Side-chain variants of a nanobody against DNA topoisomerase IV

The nanobody covered a surface of DNA topoisomerase IV from Flavobacteriia built mainly of β-strands, together with loops and a short helical segment. The strands presented aliphatic and aromatic side chains alongside polar and charged ones. All structures and binding outcomes described here were computed, and none was measured.

Target sequence, possibly a single domain: MKNIILLSLLLLALFSCKNNEPDPDRFKSGTFEIPAGKGYEKTIIIRKDSLQIEKYEDRIDTLSISWKNNFNYTLKMLHPKTAIDEDPIHIKITSIKDNSYEFEAVIGNSNYVQKGEITKKSN

Starting nanobody: EVQLLESGGGLVQPGGSLRLSCAASGFTVSDSITSWVRQAPGKGPEWVSGILPGGDNKYYARSVEGRFTISRDNSKNTLYLQMNSLRAEDTAVYYCAKHPDANGFNFIKYIDHRGQGTLVTVSS

In silico complex, binder last:
Amino acid sequence: MKNIILLSLLLLALFSCKNNEPDPDRFKSGTFEIPAGKGYEKTIIIRKDSLQIEKYEDRIDTLSISWKNNFNYTLKMLHPKTAIDEDPIHIKITSIKDNSYEFEAVIGNSNYVQKGEITKKSN
Amino acid sequence: EVQLLESGGGLVQPGGSLRLSCAASGFTVSDSITSWVRQAPGKGPEWVSGILPGGDNKYYARSVEGRFTISRDNSKNTLYLQMNSLRAEDTAVYYCAKHPDANGFNFIKYIDHRGQGTLVTVSS
């Protein structure tokens, strides 16, 4: 009787520990960076609600962000400055780490794929 | 080393035409996003036209659409800007620009390299 109760309590404790999975929505809000590379500075990104604010050097842009699923989203400039800015950018997440992901980006209906990585810095 | 050399500028009357060339070395023009940017005297830079790799995705500022045509010749590794129906407000130094290959968000605002420019003067 006593050993059965102890085993049942141990099994309950093991099930409770299984609730530590990363939040699947953790990339949908917060502050992010695209790191600097050869020929460009870092980009600071703030996601809140359905908006993405991007800062690059002295330029600030506001985009809408629309998630099709946890791995695909579309960006649109709210105030386009060039004709390229008028096209949506389609993002596919290709690899996920704890606080970062790699992605492929396509402008409009083009066949050109850019690759990058973005890191979450804070909630 | 990436180098860009613009040529073909000059003095032209309103309504005239010019063709700008941008000879590139150190990278393949057809593998990169490339564009034309102009700067009029006393003003900030203005994006004019851009072209994506791999296809015929071409983009124009509204002030030049229907008058200017961007193109490239991959065998010569050269970017072109055909400028027709020129106006006084097209007077500027014109630069070609190469953009980085590894940023998918606002890649047009990230200029990797540009040349020293070629002057276009549209005047009677």

Each design was made from the baseline, the best sequence up to that point, and compared with it. CDR1, CDR2 and CDR3 are the nanobody's variable loops.

Design 1. Prediction placed Y110W, in CDR3, below the baseline. The binder's Tyr110 had rested against target Tyr56, whereas the tryptophan variant could not be placed reliably on the target. The larger ring may have fitted poorly, but there was no dependable structure to show this.

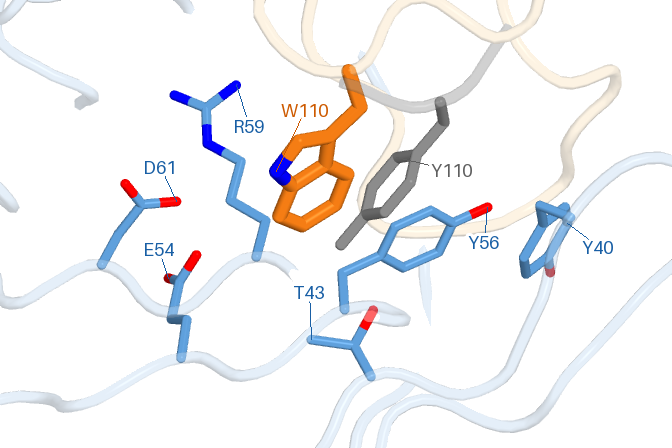
Y110W near target Tyr56, Arg59 and Asp61, with the old side chain gray, the new one orange and target residues blue. Dashes in these pictures mark polar contacts in a single prediction; only those that persist from model to model count as bonds in the text.

Design 2. Within CDR1, the I33S mutation decreased predicted affinity. The binder's Ile33 had lain against target Tyr112, and with serine the binding geometry became uncertain. A small polar side chain probably offered that aromatic ring less nonpolar surface. The starting sequence remained the baseline.

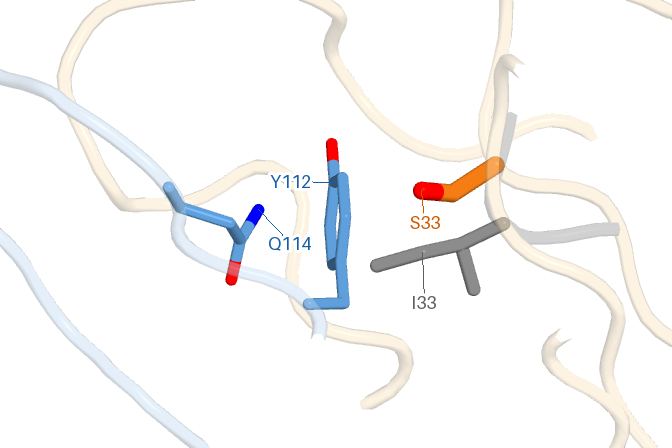
I33S with target Tyr112 and Gln114.

Design 3. H99P, in CDR3, probably made no real difference to modelled affinity. Neither histidine nor proline touched the target consistently. Binder Pro100 lost its backbone hydrogen bond to target Gln114, and binder Phe105 lost contact with target Ile34, without evident net cost. The mutation was not kept.

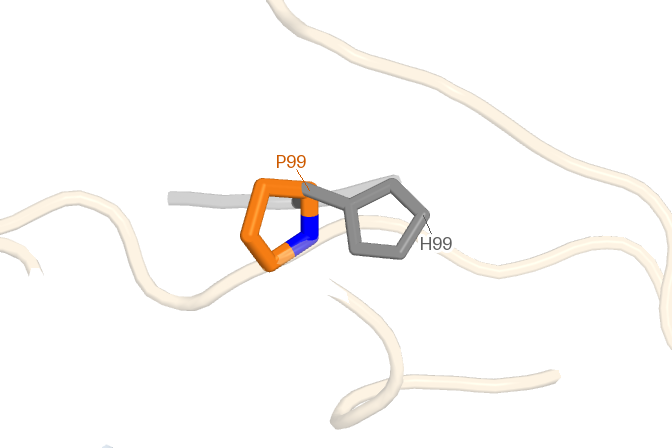
H99P, with no target residue near enough to be drawn.

Design 4. The model suggested that F107Q, in CDR3, enhanced recognition of the target. Phenylalanine had leaned on target Ile107 and Gln114, while glutamine kept the Gln114 contact and added a hydrogen bond to it. An amide, able to donate and accept hydrogen bonds, plausibly suited this polar partner better. Other CDR3 residues gained packing against target Tyr40, Met77 and Ile89, although binder Arg62 lost its salt bridge to target Glu86 and binder Pro100 its backbone hydrogen bond. This design became the baseline.

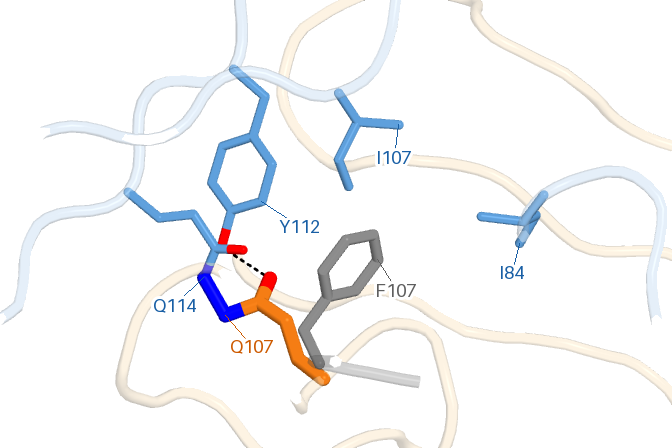
F107Q among target Ile84, Ile107, Tyr112 and Gln114.

Design 5. F105L and Q107F together seemed to diminish predicted affinity. The binder's Phe105 had sat in a hydrophobic patch formed by target Ile34, Ile45, Leu75, Ile89, Ile91 and Phe103, of which leucine reached only Leu75. Restoring binder Phe107 also removed the hydrogen bond to target Gln114. Both mutations could have contributed, and neither was kept.

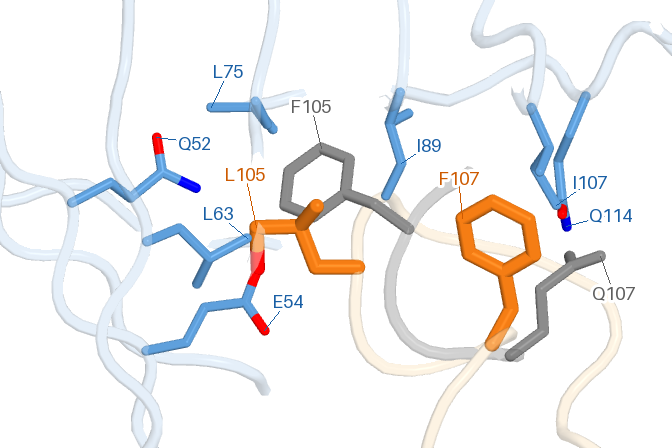
F105L and Q107F with target Leu75, Ile89, Ile107 and Gln114.

Design 6. Following D31S, in CDR1, the target was expected to be bound about as well as by the baseline. Aspartate and serine each only grazed target Tyr112, so the charge at this peripheral position apparently mattered little. The baseline was unchanged.

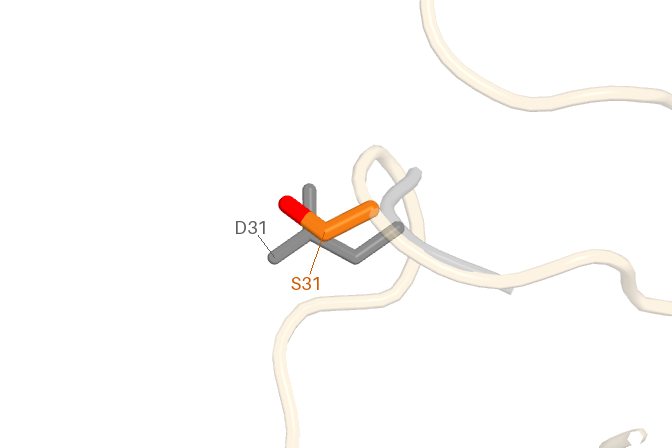
D31S, with no target residue close enough to appear.

Design 7. P100A, in CDR3, was predicted to rank above the baseline. Proline had brushed target Gly39, Tyr40 and Tyr56, and alanine made no lasting contact. Binder Arg62 regained its salt bridge to target Glu86, while some CDR3 packing against target Tyr40 and Asp61 disappeared. These contacts did not clearly explain the gain, though removing proline's backbone constraint may have let the loop settle more comfortably. P100A joined F107Q in the baseline.

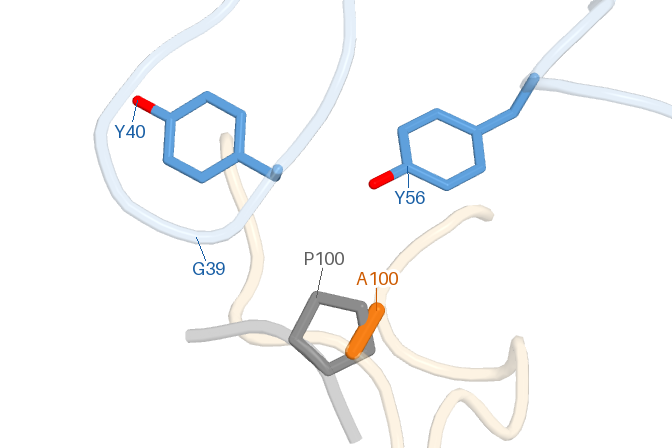
P100A beside target Gly39, Tyr40 and Tyr56.

Design 8. Within the binder, the paired mutations D31S and N106S increased computed affinity. Binder Asn106 had touched target Glu54 and hydrogen-bonded to target Asp61. With serine the pose shifted, and both its side chain and its backbone bonded to Glu54. The backbone of binder Phe105 joined in bonding to that glutamate, and binder Gln107 bonded to target Arg59, while the binder's Ile33 packing and Arg62 salt bridge were lost. Binder Ser31 had no stable contact, and D31S alone had been neutral on an earlier baseline, so N106S was the likelier cause. Its smaller side chain perhaps let the loop draw closer. Both mutations were carried forward.

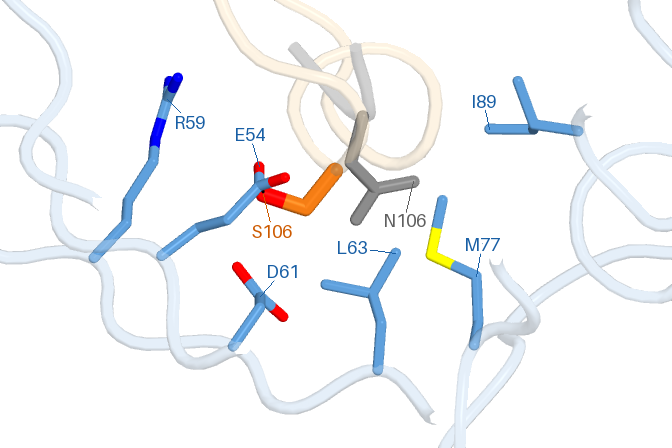
N106S with target Glu54, Arg59 and Asp61.

Design 9. G55D, in CDR2, was modelled as a probable loss of affinity. Glycine had scarcely met target Asn111, whereas aspartate packed against it and formed hydrogen bonds. Elsewhere, however, CDR3 lost packing against target Met77 and Ile118 and the hydrogen bond to target Arg59. The local gain may have come at the expense of more valuable contacts, and glycine was retained.

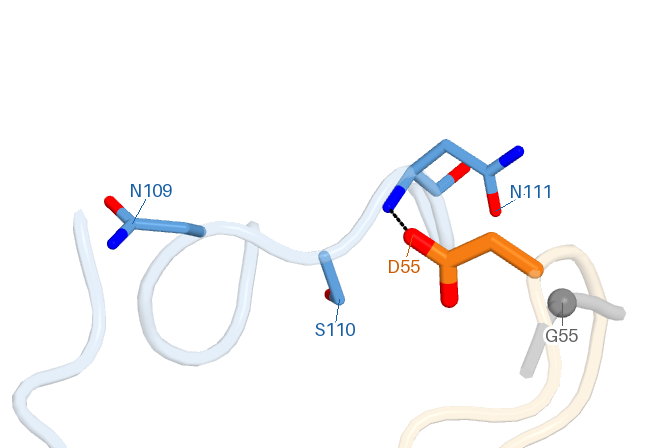
G55D beside target Asn109, Ser110 and Asn111.

Design 10. The model suggested that the charge reversal K109D, in CDR3, had little effect on recognition. Lysine had formed a salt bridge with target Asp61. Aspartate instead paired with target Arg59 and Lys81, while lying near the like charge of target Asp85. Because this region offered partners of both signs, gains and losses may have cancelled. Lysine stayed in the baseline.

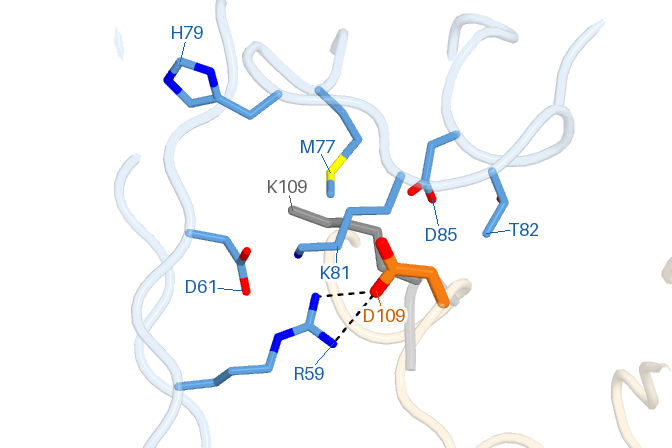
K109D among target Arg59, Asp61, Lys81 and Asp85.

Design 11. Q107F, now made alone, appeared to diminish computed affinity. Glutamine had lain against target Tyr56 and hydrogen-bonded to target Arg59. Phenylalanine instead contacted target Ile45, Glu54, Leu75, Ile91 and Phe103, and binder Lys109 lost its hold on target His79 and Lys81. As in design 4, a polar side chain seemed to serve this position better than a hydrophobic ring. Glutamine was kept.

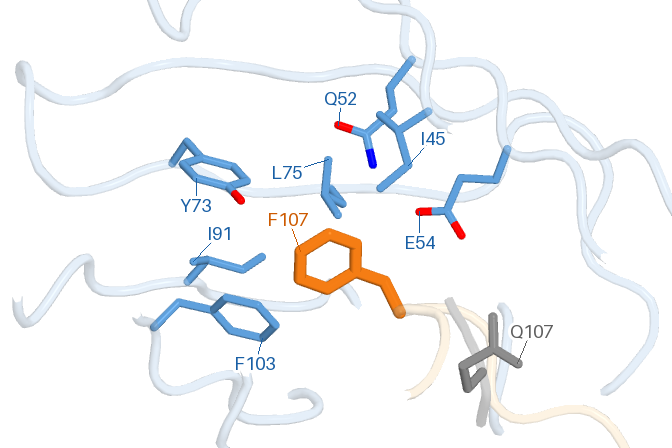
Q107F, with the old binder laid onto the new pose, near target Ile45, Leu75, Ile91 and Phe103.

Design 12. Following S106Y, the target was predicted to be bound far worse than by the baseline. Tyrosine pressed against target Thr43 and Glu54 but made none of serine's hydrogen bonds. The pose shifted, breaking the bonds from binder Phe105 to target Glu54 and from binder Gln107 to target Arg59. The bulky ring probably prevented the loop's close approach, and the design was set aside.

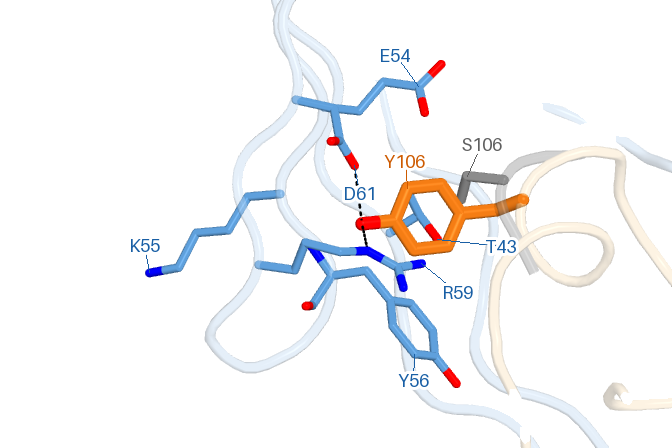
S106Y, with the old binder laid onto the new pose, near target Thr43, Glu54 and Asp61.

Design 13. Prediction placed F105L, on its own, below the baseline. Leucine still reached target Leu75, Ile91 and Phe103, but lost phenylalanine's contacts with target Ile89, Ala105 and Ile118 and its backbone hydrogen bond to target Glu54. Hydrophobic character alone was apparently insufficient, since the broad ring had covered more of the patch. Phenylalanine was retained.

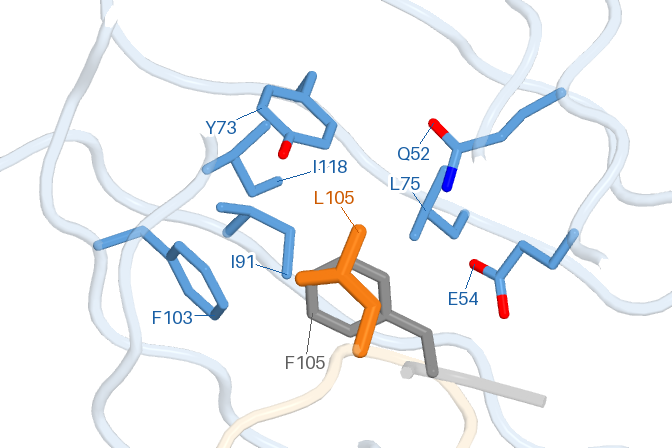
F105L with target Glu54, Leu75, Ile91, Phe103 and Ile118.

Design 14. Within CDR3, the S106H mutation decreased modelled affinity. Histidine kept a side-chain hydrogen bond to target Glu54, but the pose moved, and the backbones of binder residues 105 and 106 no longer bonded to it. Taken with asparagine and tyrosine, this suggested that the position depended on small size as well as hydrogen bonding. The baseline kept serine.

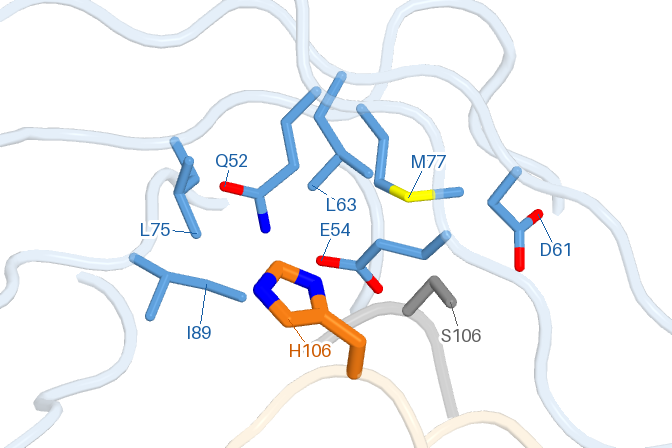
S106H with target Gln52, Glu54 and Asp61.

Design 15. F105N probably lowered affinity, according to the prediction. Where phenylalanine had packed extensively, asparagine only skimmed target Ile34, Ile45, Glu54 and Ile89. The binder shifted and gained hydrogen bonds elsewhere, to target Thr43 and Gln114. These apparently could not compensate for replacing a large nonpolar ring with a small amide, and the mutation was not kept.

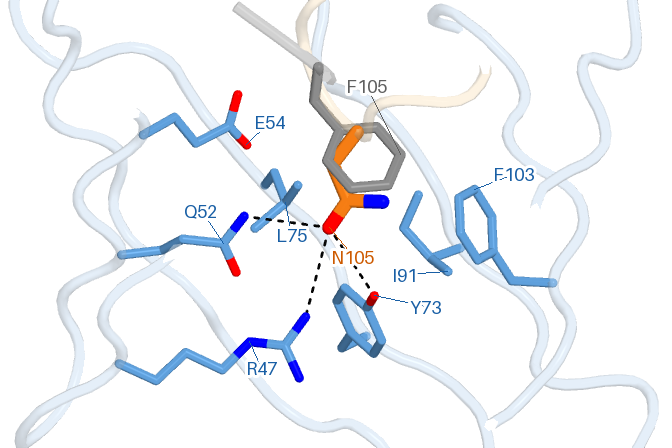
F105N with target Glu54, Leu75, Ile91 and Phe103.

The best sequence overall was design 8, which carried D31S, P100A, N106S and F107Q. It was predicted to bind far better than the starting nanobody, and its interface was modelled with confidence.

Final nanobody: EVQLLESGGGLVQPGGSLRLSCAASGFTVSSSITSWVRQAPGKGPEWVSGILPGGDNKYYARSVEGRFTISRDNSKNTLYLQMNSLRAEDTAVYYCAKHADANGFSQIKYIDHRGQGTLVTVSS

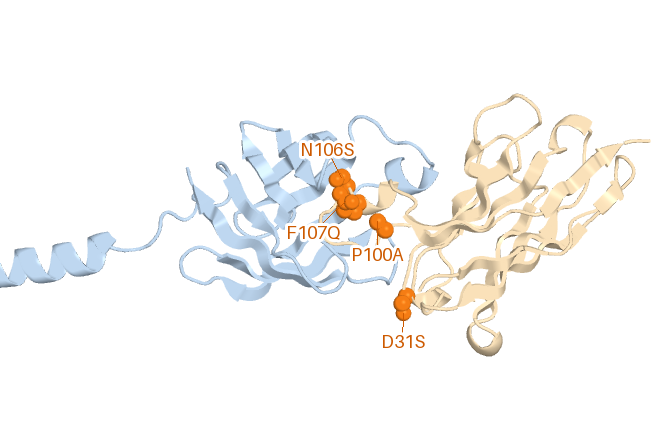
The whole final complex, with the target pale blue, the binder pale orange and the side chains that differ from the start as orange spheres.

Against this target, the predictions favored an interface carried chiefly by CDR3. They preferred a broad aromatic ring at binder position 105 for the hydrophobic strand surface, a small serine at 106 with side chain and backbone bonded to target Glu54, and a polar glutamine at binder position 107. Alanine fared better than proline at 100, and tyrosine better than tryptophan at 110, while 109 accepted either lysine or aspartate and 31 mattered little. Outside CDR3, binder Trp47, Leu52 and Tyr59 covered the helical segment around target Ile84, although these positions were never varied.

The predictions disfavored smaller or polar replacements for binder Phe105, bulky rings at 106, phenylalanine at 107, aspartate at 55 and, in the starting sequence, serine at 33. New contacts at a mutated position did not ensure better predicted binding, particularly when CDR3 gave up its existing packing and hydrogen bonds.